Q: The target is a HAD family phosphatase, with this sequence: MRDVGHGRAQHGHRGARRPAAEHGQPRGQKVASTSGYRLLALDLDGTILSANLQLDPRDVAAVKRICQAGIEVVACTGRPFPGAAPWVRRIGLDGPIVCYQGAQVRTLAGEMLLDHGIEHDLAMEVIRFARERDLHIQGYKDDRLLVERDRPEAHEYADHASMPINVVADLDVAMDATTPKLVIVALPAKLEALLPEVRRRWAGRLNAATSMPNYLEFTSIVSDKARALAFLCERMRIQQSQTVAAGDGRNDVTMIAWAGLGIAVEGSEPEVVAAADRTIPRPGHGGIQQLADLLIK

The starting minibinder is: MARFSSKQGRDIWLLLSFMYAIAQGKDTEELFAEFKEKLGDRMSEDDIRRFIDLMQSGNYEEAERFFFSAMR

Modelled complex:
Amino acid sequence: MRDVGHGRAQHGHRGARRPAAEHGQPRGQKVASTSGYRLLALDLDGTILSANLQLDPRDVAAVKRICQAGIEVVACTGRPFPGAAPWVRRIGLDGPIVCYQGAQVRTLAGEMLLDHGIEHDLAMEVIRFARERDLHIQGYKDDRLLVERDRPEAHEYADHASMPINVVADLDVAMDATTPKLVIVALPAKLEALLPEVRRRWAGRLNAATSMPNYLEFTSIVSDKARALAFLCERMRIQQSQTVAAGDGRNDVTMIAWAGLGIAVEGSEPEVVAAADRTIPRPGHGGIQQLADLLIK
Amino acid sequence: MARFSSKQGRDIWLLLSFMYAIAQGKDTEELFAEFKEKLGDRMSEDDIRRFIDLMQSGNYEEAERFFFSAMR
């Protein structure tokens, strides 16, 4: 059965739903044609959004061209939902968002499609670890950034995430269910000194990795951008081989490696470049435009 | 800044903000201009350049020590 009847993928922006063809494909083929890709997973910060939080209009127009060619574009970001959704709207996307480092998949309206949060008791282990060391730690509930103290670390993160801080008396009480992630913000040398203990305590129980030199992020072991994309692809009936993923950070490595075509931004760490099939220029330097030319040919 | 109760708190916030900008891979001259604007007379141009160089070569511990020693 193969009636997928989408009709106008090449003529304009359209919804994501396209029934996957169930017909067997010859094994071993790598589809590189412009008509072979159906989904682009696009990281925000450092990929389309510059370090100065700017969107080049030419990159935004290139995303529109990709959408008009019938390719679904999905934002895949470490950002909390409220820090991601405004950018997704400004780019002109209306599909689902992978946010909180892959711990959630949300509609643009905010409906939860996937929630892989950290269980409360495990989150409290990390929070106690941070308290004992006078470290800044933050969590999230109902898209609110929660902290126990108003400190410089909280403000630095909040500035870049475009979210207000919410000071609460006790994270144990305020976060009474799962949380999509926890973040320790500290100077890089202090974070580096913590890593052996963090690994000893939580390897195999939580993902714990730096997303920036001053951010140590904890997520559920089932949370990552690639798993979230696989979830979306199943819902959309899109094969892994029909996906493209573009990113610049270590947190993008799994989705870049997982996709049918992996794209790294120029200047990324060697590990990110090694996971990719191609590179593109930085935001504002023609990268998304080159990606569009590659995918649409 | 009025949001911080101490000079130390403000300087920690500045350092974290600068490290974020460097980690984002901004151009070195763009970083220098931004840091010079935000620091004013609190750090010399030569010291700003050295701080950026230390961070870009991954010498985070030395960069932290240098930042605080170079601030006026």

All structures and binding outcomes here come from prediction, not measurement.

What does the binder mutation Trp13Tyr do?

A: Trp13, in the binder's first helix, rests against target His155 and Glu156 and hydrogen bonds to Asp159. With tyrosine, predicted affinity increases, and this design becomes the running best. Tyr13 keeps the same contacts, so they do not explain the gain.

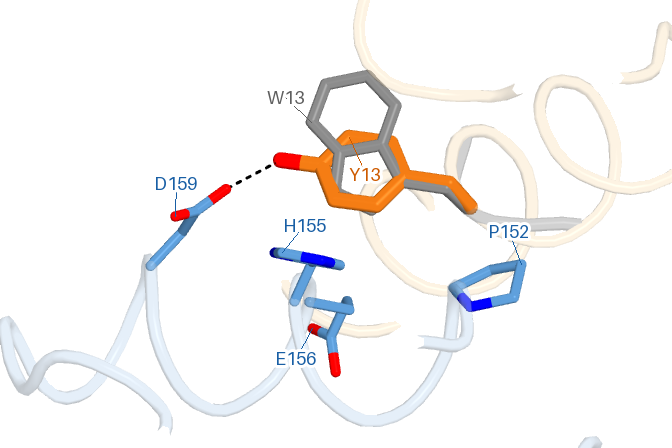
Trp13Tyr, with the old side chain gray, the new one orange, and target Pro152, His155, Glu156 and Asp159 blue. Only one of the repeated predictions is pictured each time, with dashes for its possible hydrogen bonds; only those that persist from model to model count as bonds in the text.

Q: What about Glu64Leu?

A: Glu64, in the binder's fourth helix, lies against target Leu187. The design is a far poorer predicted binder, so glutamate stays. The model finds no reliable placement for it, suggesting that a hydrophobic neighbor is not reason enough to remove the charge.

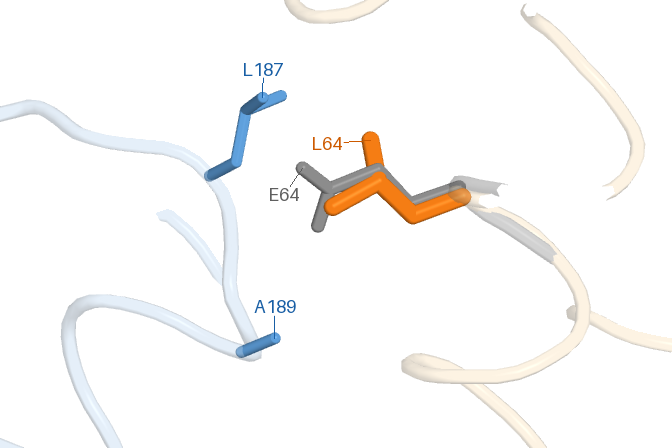
Glu64Leu beside target Leu187 and Ala189.

Q: How does Leu16Val+Glu64Gly fare?

A: Binder Leu16, in the first helix, sits among target Glu153, Glu156, Leu187 and Asn214, while Glu64 meets Leu187. Predicted affinity decreases sharply, and the pair is dropped. No dependable complex emerges. Both replacements are smaller and less favorable in helices, but their effects cannot be separated.

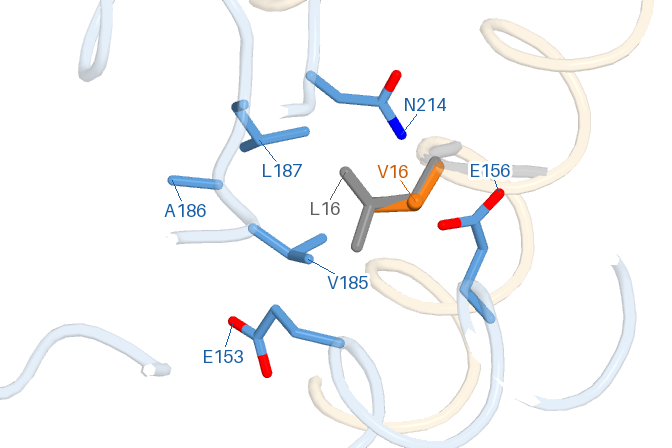
Leu16Val among target Glu153, Glu156, Leu187 and Asn214.

Q: And Met19Glu+Tyr60Val?

A: Binder Met19, in the first helix, touches target Pro188, and Tyr60, in the fourth, touches Pro188 and Pro213. By the model, this design is much less likely to bind, and it is set aside. Its position on the target is uncertain. A charge beside nonpolar proline, the loss of an aromatic ring, or both could be responsible.

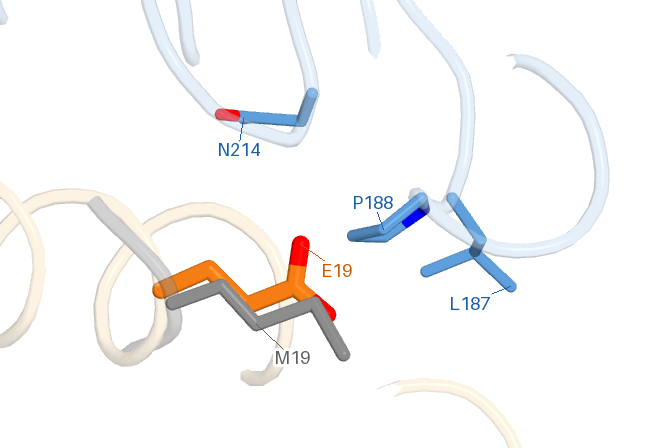
Met19Glu near target Leu187, Pro188 and Asn214.

Q: What happens with Glu64Arg?

A: This reverses the binder's charge next to target Leu187. It is predicted to impair binding severely, leaving the running best unchanged. Arginine still reaches Leu187, so that contact alone seems insufficient, and the acidic group may matter.

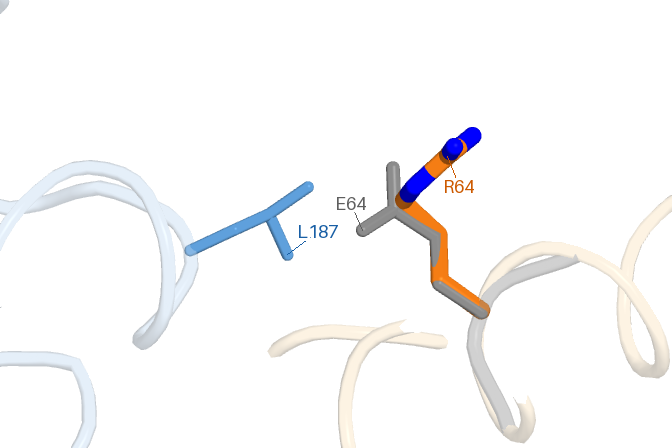
Glu64Arg beside target Leu187.

Q: What does Leu16Tyr do?

A: It replaces the binder leucine nestled among target Glu153, Glu156, Leu187 and Asn214. Predicted affinity decreases greatly, so leucine stays. The model cannot settle on a bound arrangement, perhaps because the space does not accommodate a large, rigid ring.

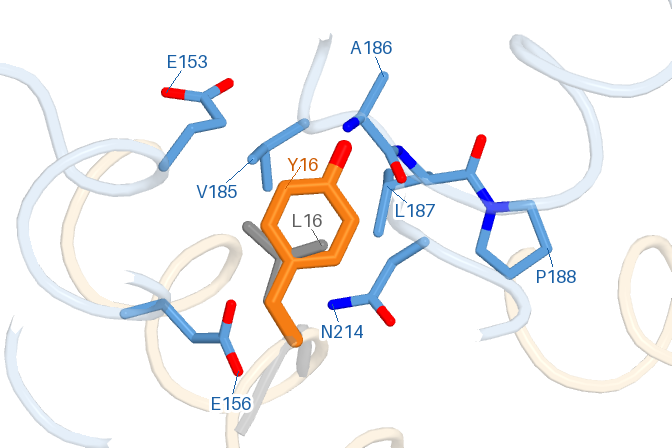
Leu16Tyr among target Glu153, Glu156, Leu187 and Asn214.

Q: How about Ser17Met?

A: Ser17, in the binder's first helix, only grazes target Glu156 and His160. The design is a better predicted binder and becomes the running best. Methionine lies against both residues, probably filling space that serine leaves open. Elsewhere, binder Glu64 gains a hydrogen bond to the backbone of target Ala189.

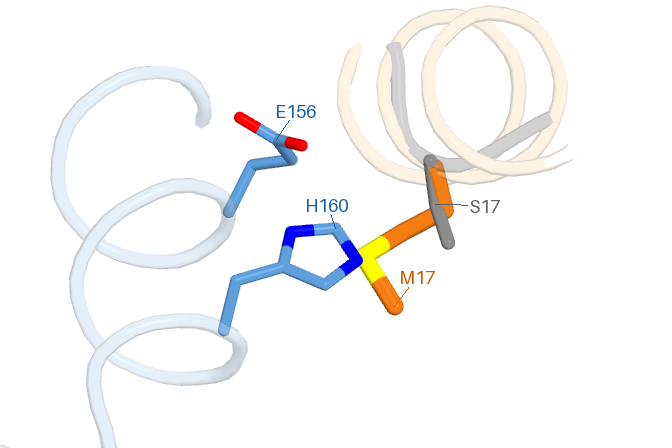
Ser17Met beside target Glu156 and His160.

Q: And Glu64Met?

A: Binder Glu64 now has that backbone bond as well as its contact with target Leu187. Methionine makes the design far less likely to bind, by the model, and is not kept. No trustworthy placement results. Its length resembles glutamate's, but it presumably cannot replace the carboxylate as a hydrogen bond acceptor.

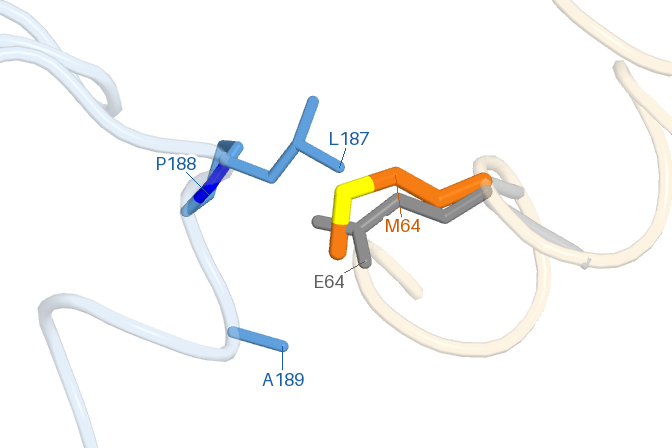
Glu64Met near target Leu187, Pro188 and Ala189.

Q: What comes of Gln24Met+Gly58Lys?

A: Binder Gln24, in the first helix, touches target Ala51 and Met212, while Gly58, in a loop, has no lasting contact. Together the mutations are predicted to improve binding, and both carry forward. Met24 keeps the old partners and adds target Asp45 and Gly46. Lys58 forms a salt bridge with target Glu269, and binder Tyr60 now reaches Glu192. The broader packing, the charge pairing, or both may account for the gain.

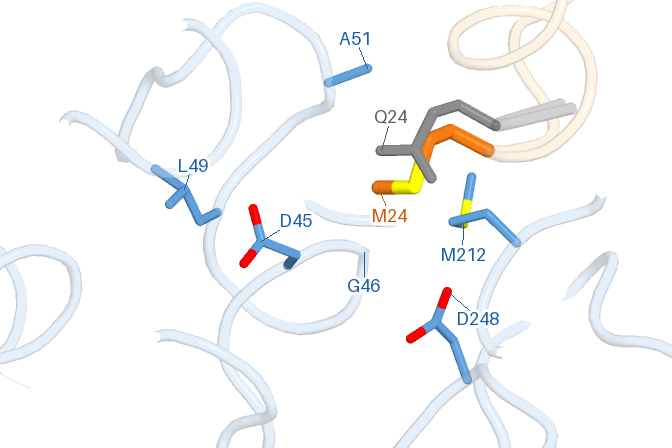
Gln24Met among target Asp45, Gly46, Ala51 and Met212.

Q: What about Glu34Thr+Glu64Ile?

A: Binder Glu34, in the second helix, brushes target Asn52, while Glu64 engages Leu187 and the Ala189 backbone. This is a much poorer predicted binder, and neither mutation stays. Thr34 still skims Asn52, and Ile64 touches Leu187 without the hydrogen bond. Binder Tyr13 gains packing against Asp159, but Met17 loses both its partners and Tyr60 loses Glu192. The other results at position 64 make isoleucine the likelier cause, though it is not isolated here.

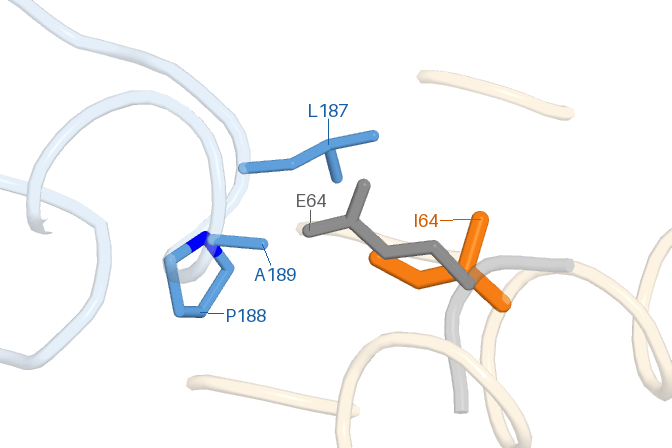
Glu64Ile near target Leu187, Pro188 and Ala189.

Q: How does Phe4Val fare?

A: Phe4, in the binder's opening loop, leans on target Pro152 and His155. Predicted affinity decreases, so phenylalanine remains. Valine touches the same residues, but binder Arg3 loses a hydrogen bond to His155. The larger ring may cover this patch better and steady the loop.

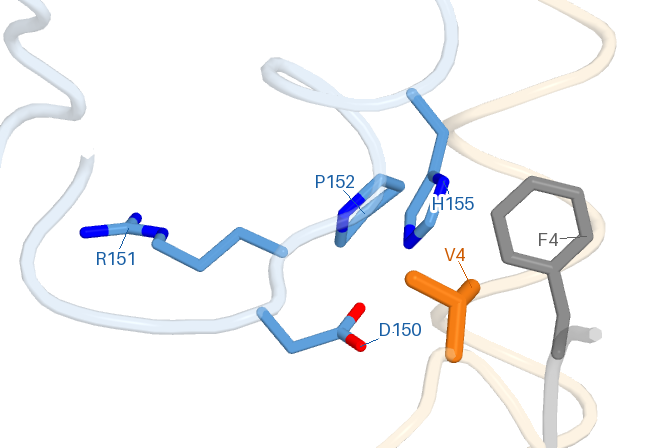
Phe4Val near target Asp150, Arg151, Pro152 and His155.

Q: And Lys26Arg?

A: Lys26, in a binder loop, touches target Ala51 and hydrogen bonds to Asn52. Predicted affinity is about the same, and the running best keeps lysine. Arginine preserves those contacts and adds packing against Asn52. Binder Glu30 gains a hydrogen bond to Asn52 and Tyr13 rests against Asp159, but Lys58 loses its salt bridge, so the changes may cancel.

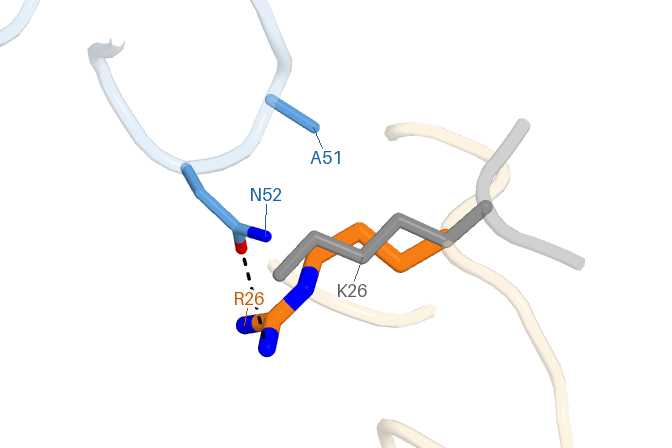
Lys26Arg beside target Ala51 and Asn52.

Q: What does Met19Thr do?

A: In the running best, binder Met19 lies against target Leu187 and Pro188. With threonine the design is more likely to bind, by the model, and the mutation is kept. Thr19 touches target Pro188, Pro213 and Asn214. Binder Ala23 also gains contact with Met212, and Tyr60 and Glu64 both settle against Ala189. A shorter, uncharged side chain may let the surfaces fit more closely.

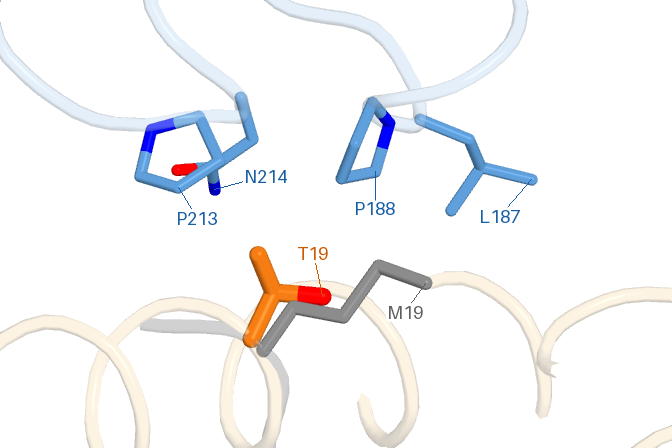
Met19Thr among target Leu187, Pro188, Pro213 and Asn214.

Q: How about Ala21Tyr?

A: Ala21, in the binder's first helix, makes no consistent target contact. Predicted binding hardly changes, so alanine stays. Tyrosine hydrogen bonds to target Asn52 and touches His160, but binder Lys26 loses its Asn52 bond and Met17 loses Glu156 and His160. The ring seems to take over partners that other residues already engage.

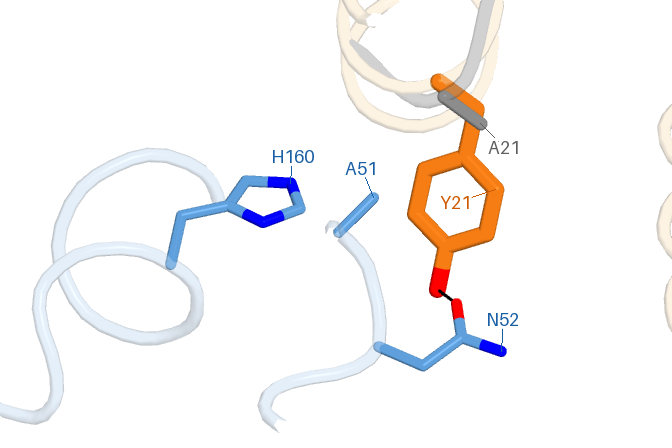
Ala21Tyr near target Ala51, Asn52 and His160.

Q: What happens with Met1Gly?

A: Met1, at the binder's amino terminus, has no stable partner on the target. The design is an equivalent predicted binder and is not carried forward. Glycine finds no partner either, which probably explains the indifference.

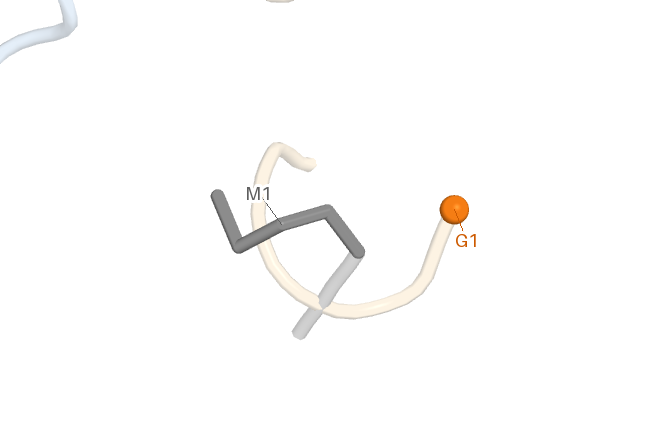
Met1Gly, with no target residue near enough to draw.

Q: And Gly9Ser+Asp27Glu?

A: Binder Gly9, in the first helix, scarcely reaches target Pro152, and Asp27, in a loop, has no persistent contact. Predicted affinity holds roughly level, and neither mutation is adopted. Ser9 rests against Pro152 while Glu27 stays unengaged, so the added contact appears to count for little.

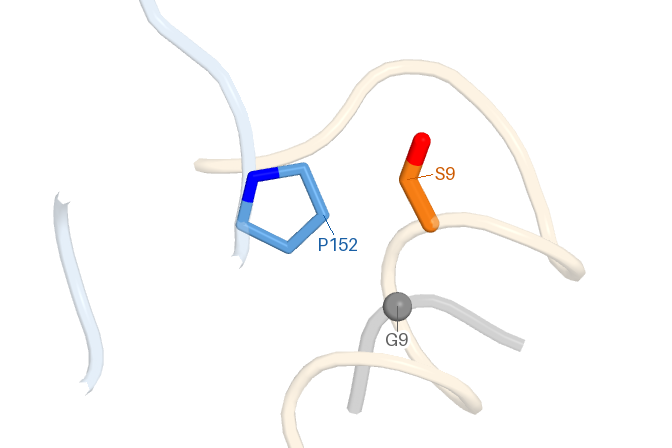
Gly9Ser beside target Pro152.

Q: Which design is best overall?

A: It carries Trp13Tyr+Ser17Met+Met19Thr+Gln24Met+Gly58Lys. It is a far better predicted binder than the start, with a confidently modelled interface.

Its sequence is: MARFSSKQGRDIYLLLMFTYAIAMGKDTEELFAEFKEKLGDRMSEDDIRRFIDLMQSKNYEEAERFFFSAMR

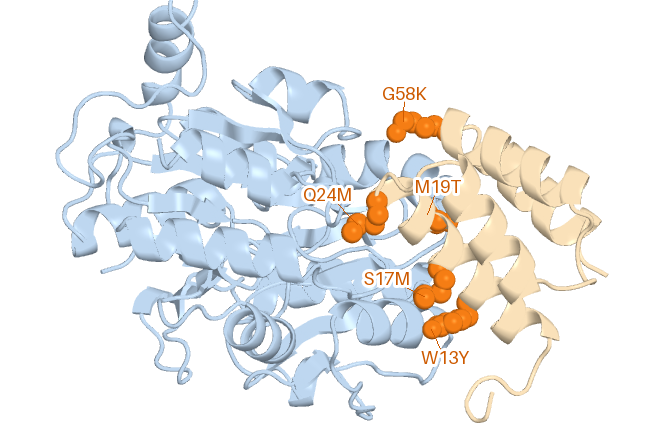
The final complex, with the target pale blue, the binder pale orange, and side chains that differ from the start as orange spheres.

Q: What does this target want from a binder?

A: The predictions favor a closely fitting first helix. Binder Tyr13 meets target His155, Glu156 and Asp159, Leu16 sits between Glu156 and Leu187, and the long, flexible Met17 reaches His160. Compact Thr19 suits target Pro188 and Pro213. Binder Tyr20 covers His160, Met212 and Tyr215, though no alternative is tested there.

Around that helix, they favor aromatic Phe4 against target Pro152 and, especially, glutamate at binder position 64, bonded to the Ala189 backbone. Binder Met24 and Lys58 are favored as a pair, the lysine facing target Glu269. Binder Tyr60 spans Pro188 and Pro213, but its separate contribution is unknown.

The predictions argue against hydrophobic or positive replacements for Glu64, tyrosine at position 16, valine at position 4, and the pairs Leu16Val+Glu64Gly and Met19Glu+Tyr60Val. They show little benefit from mutations away from the interface, or from new contacts that displace existing ones.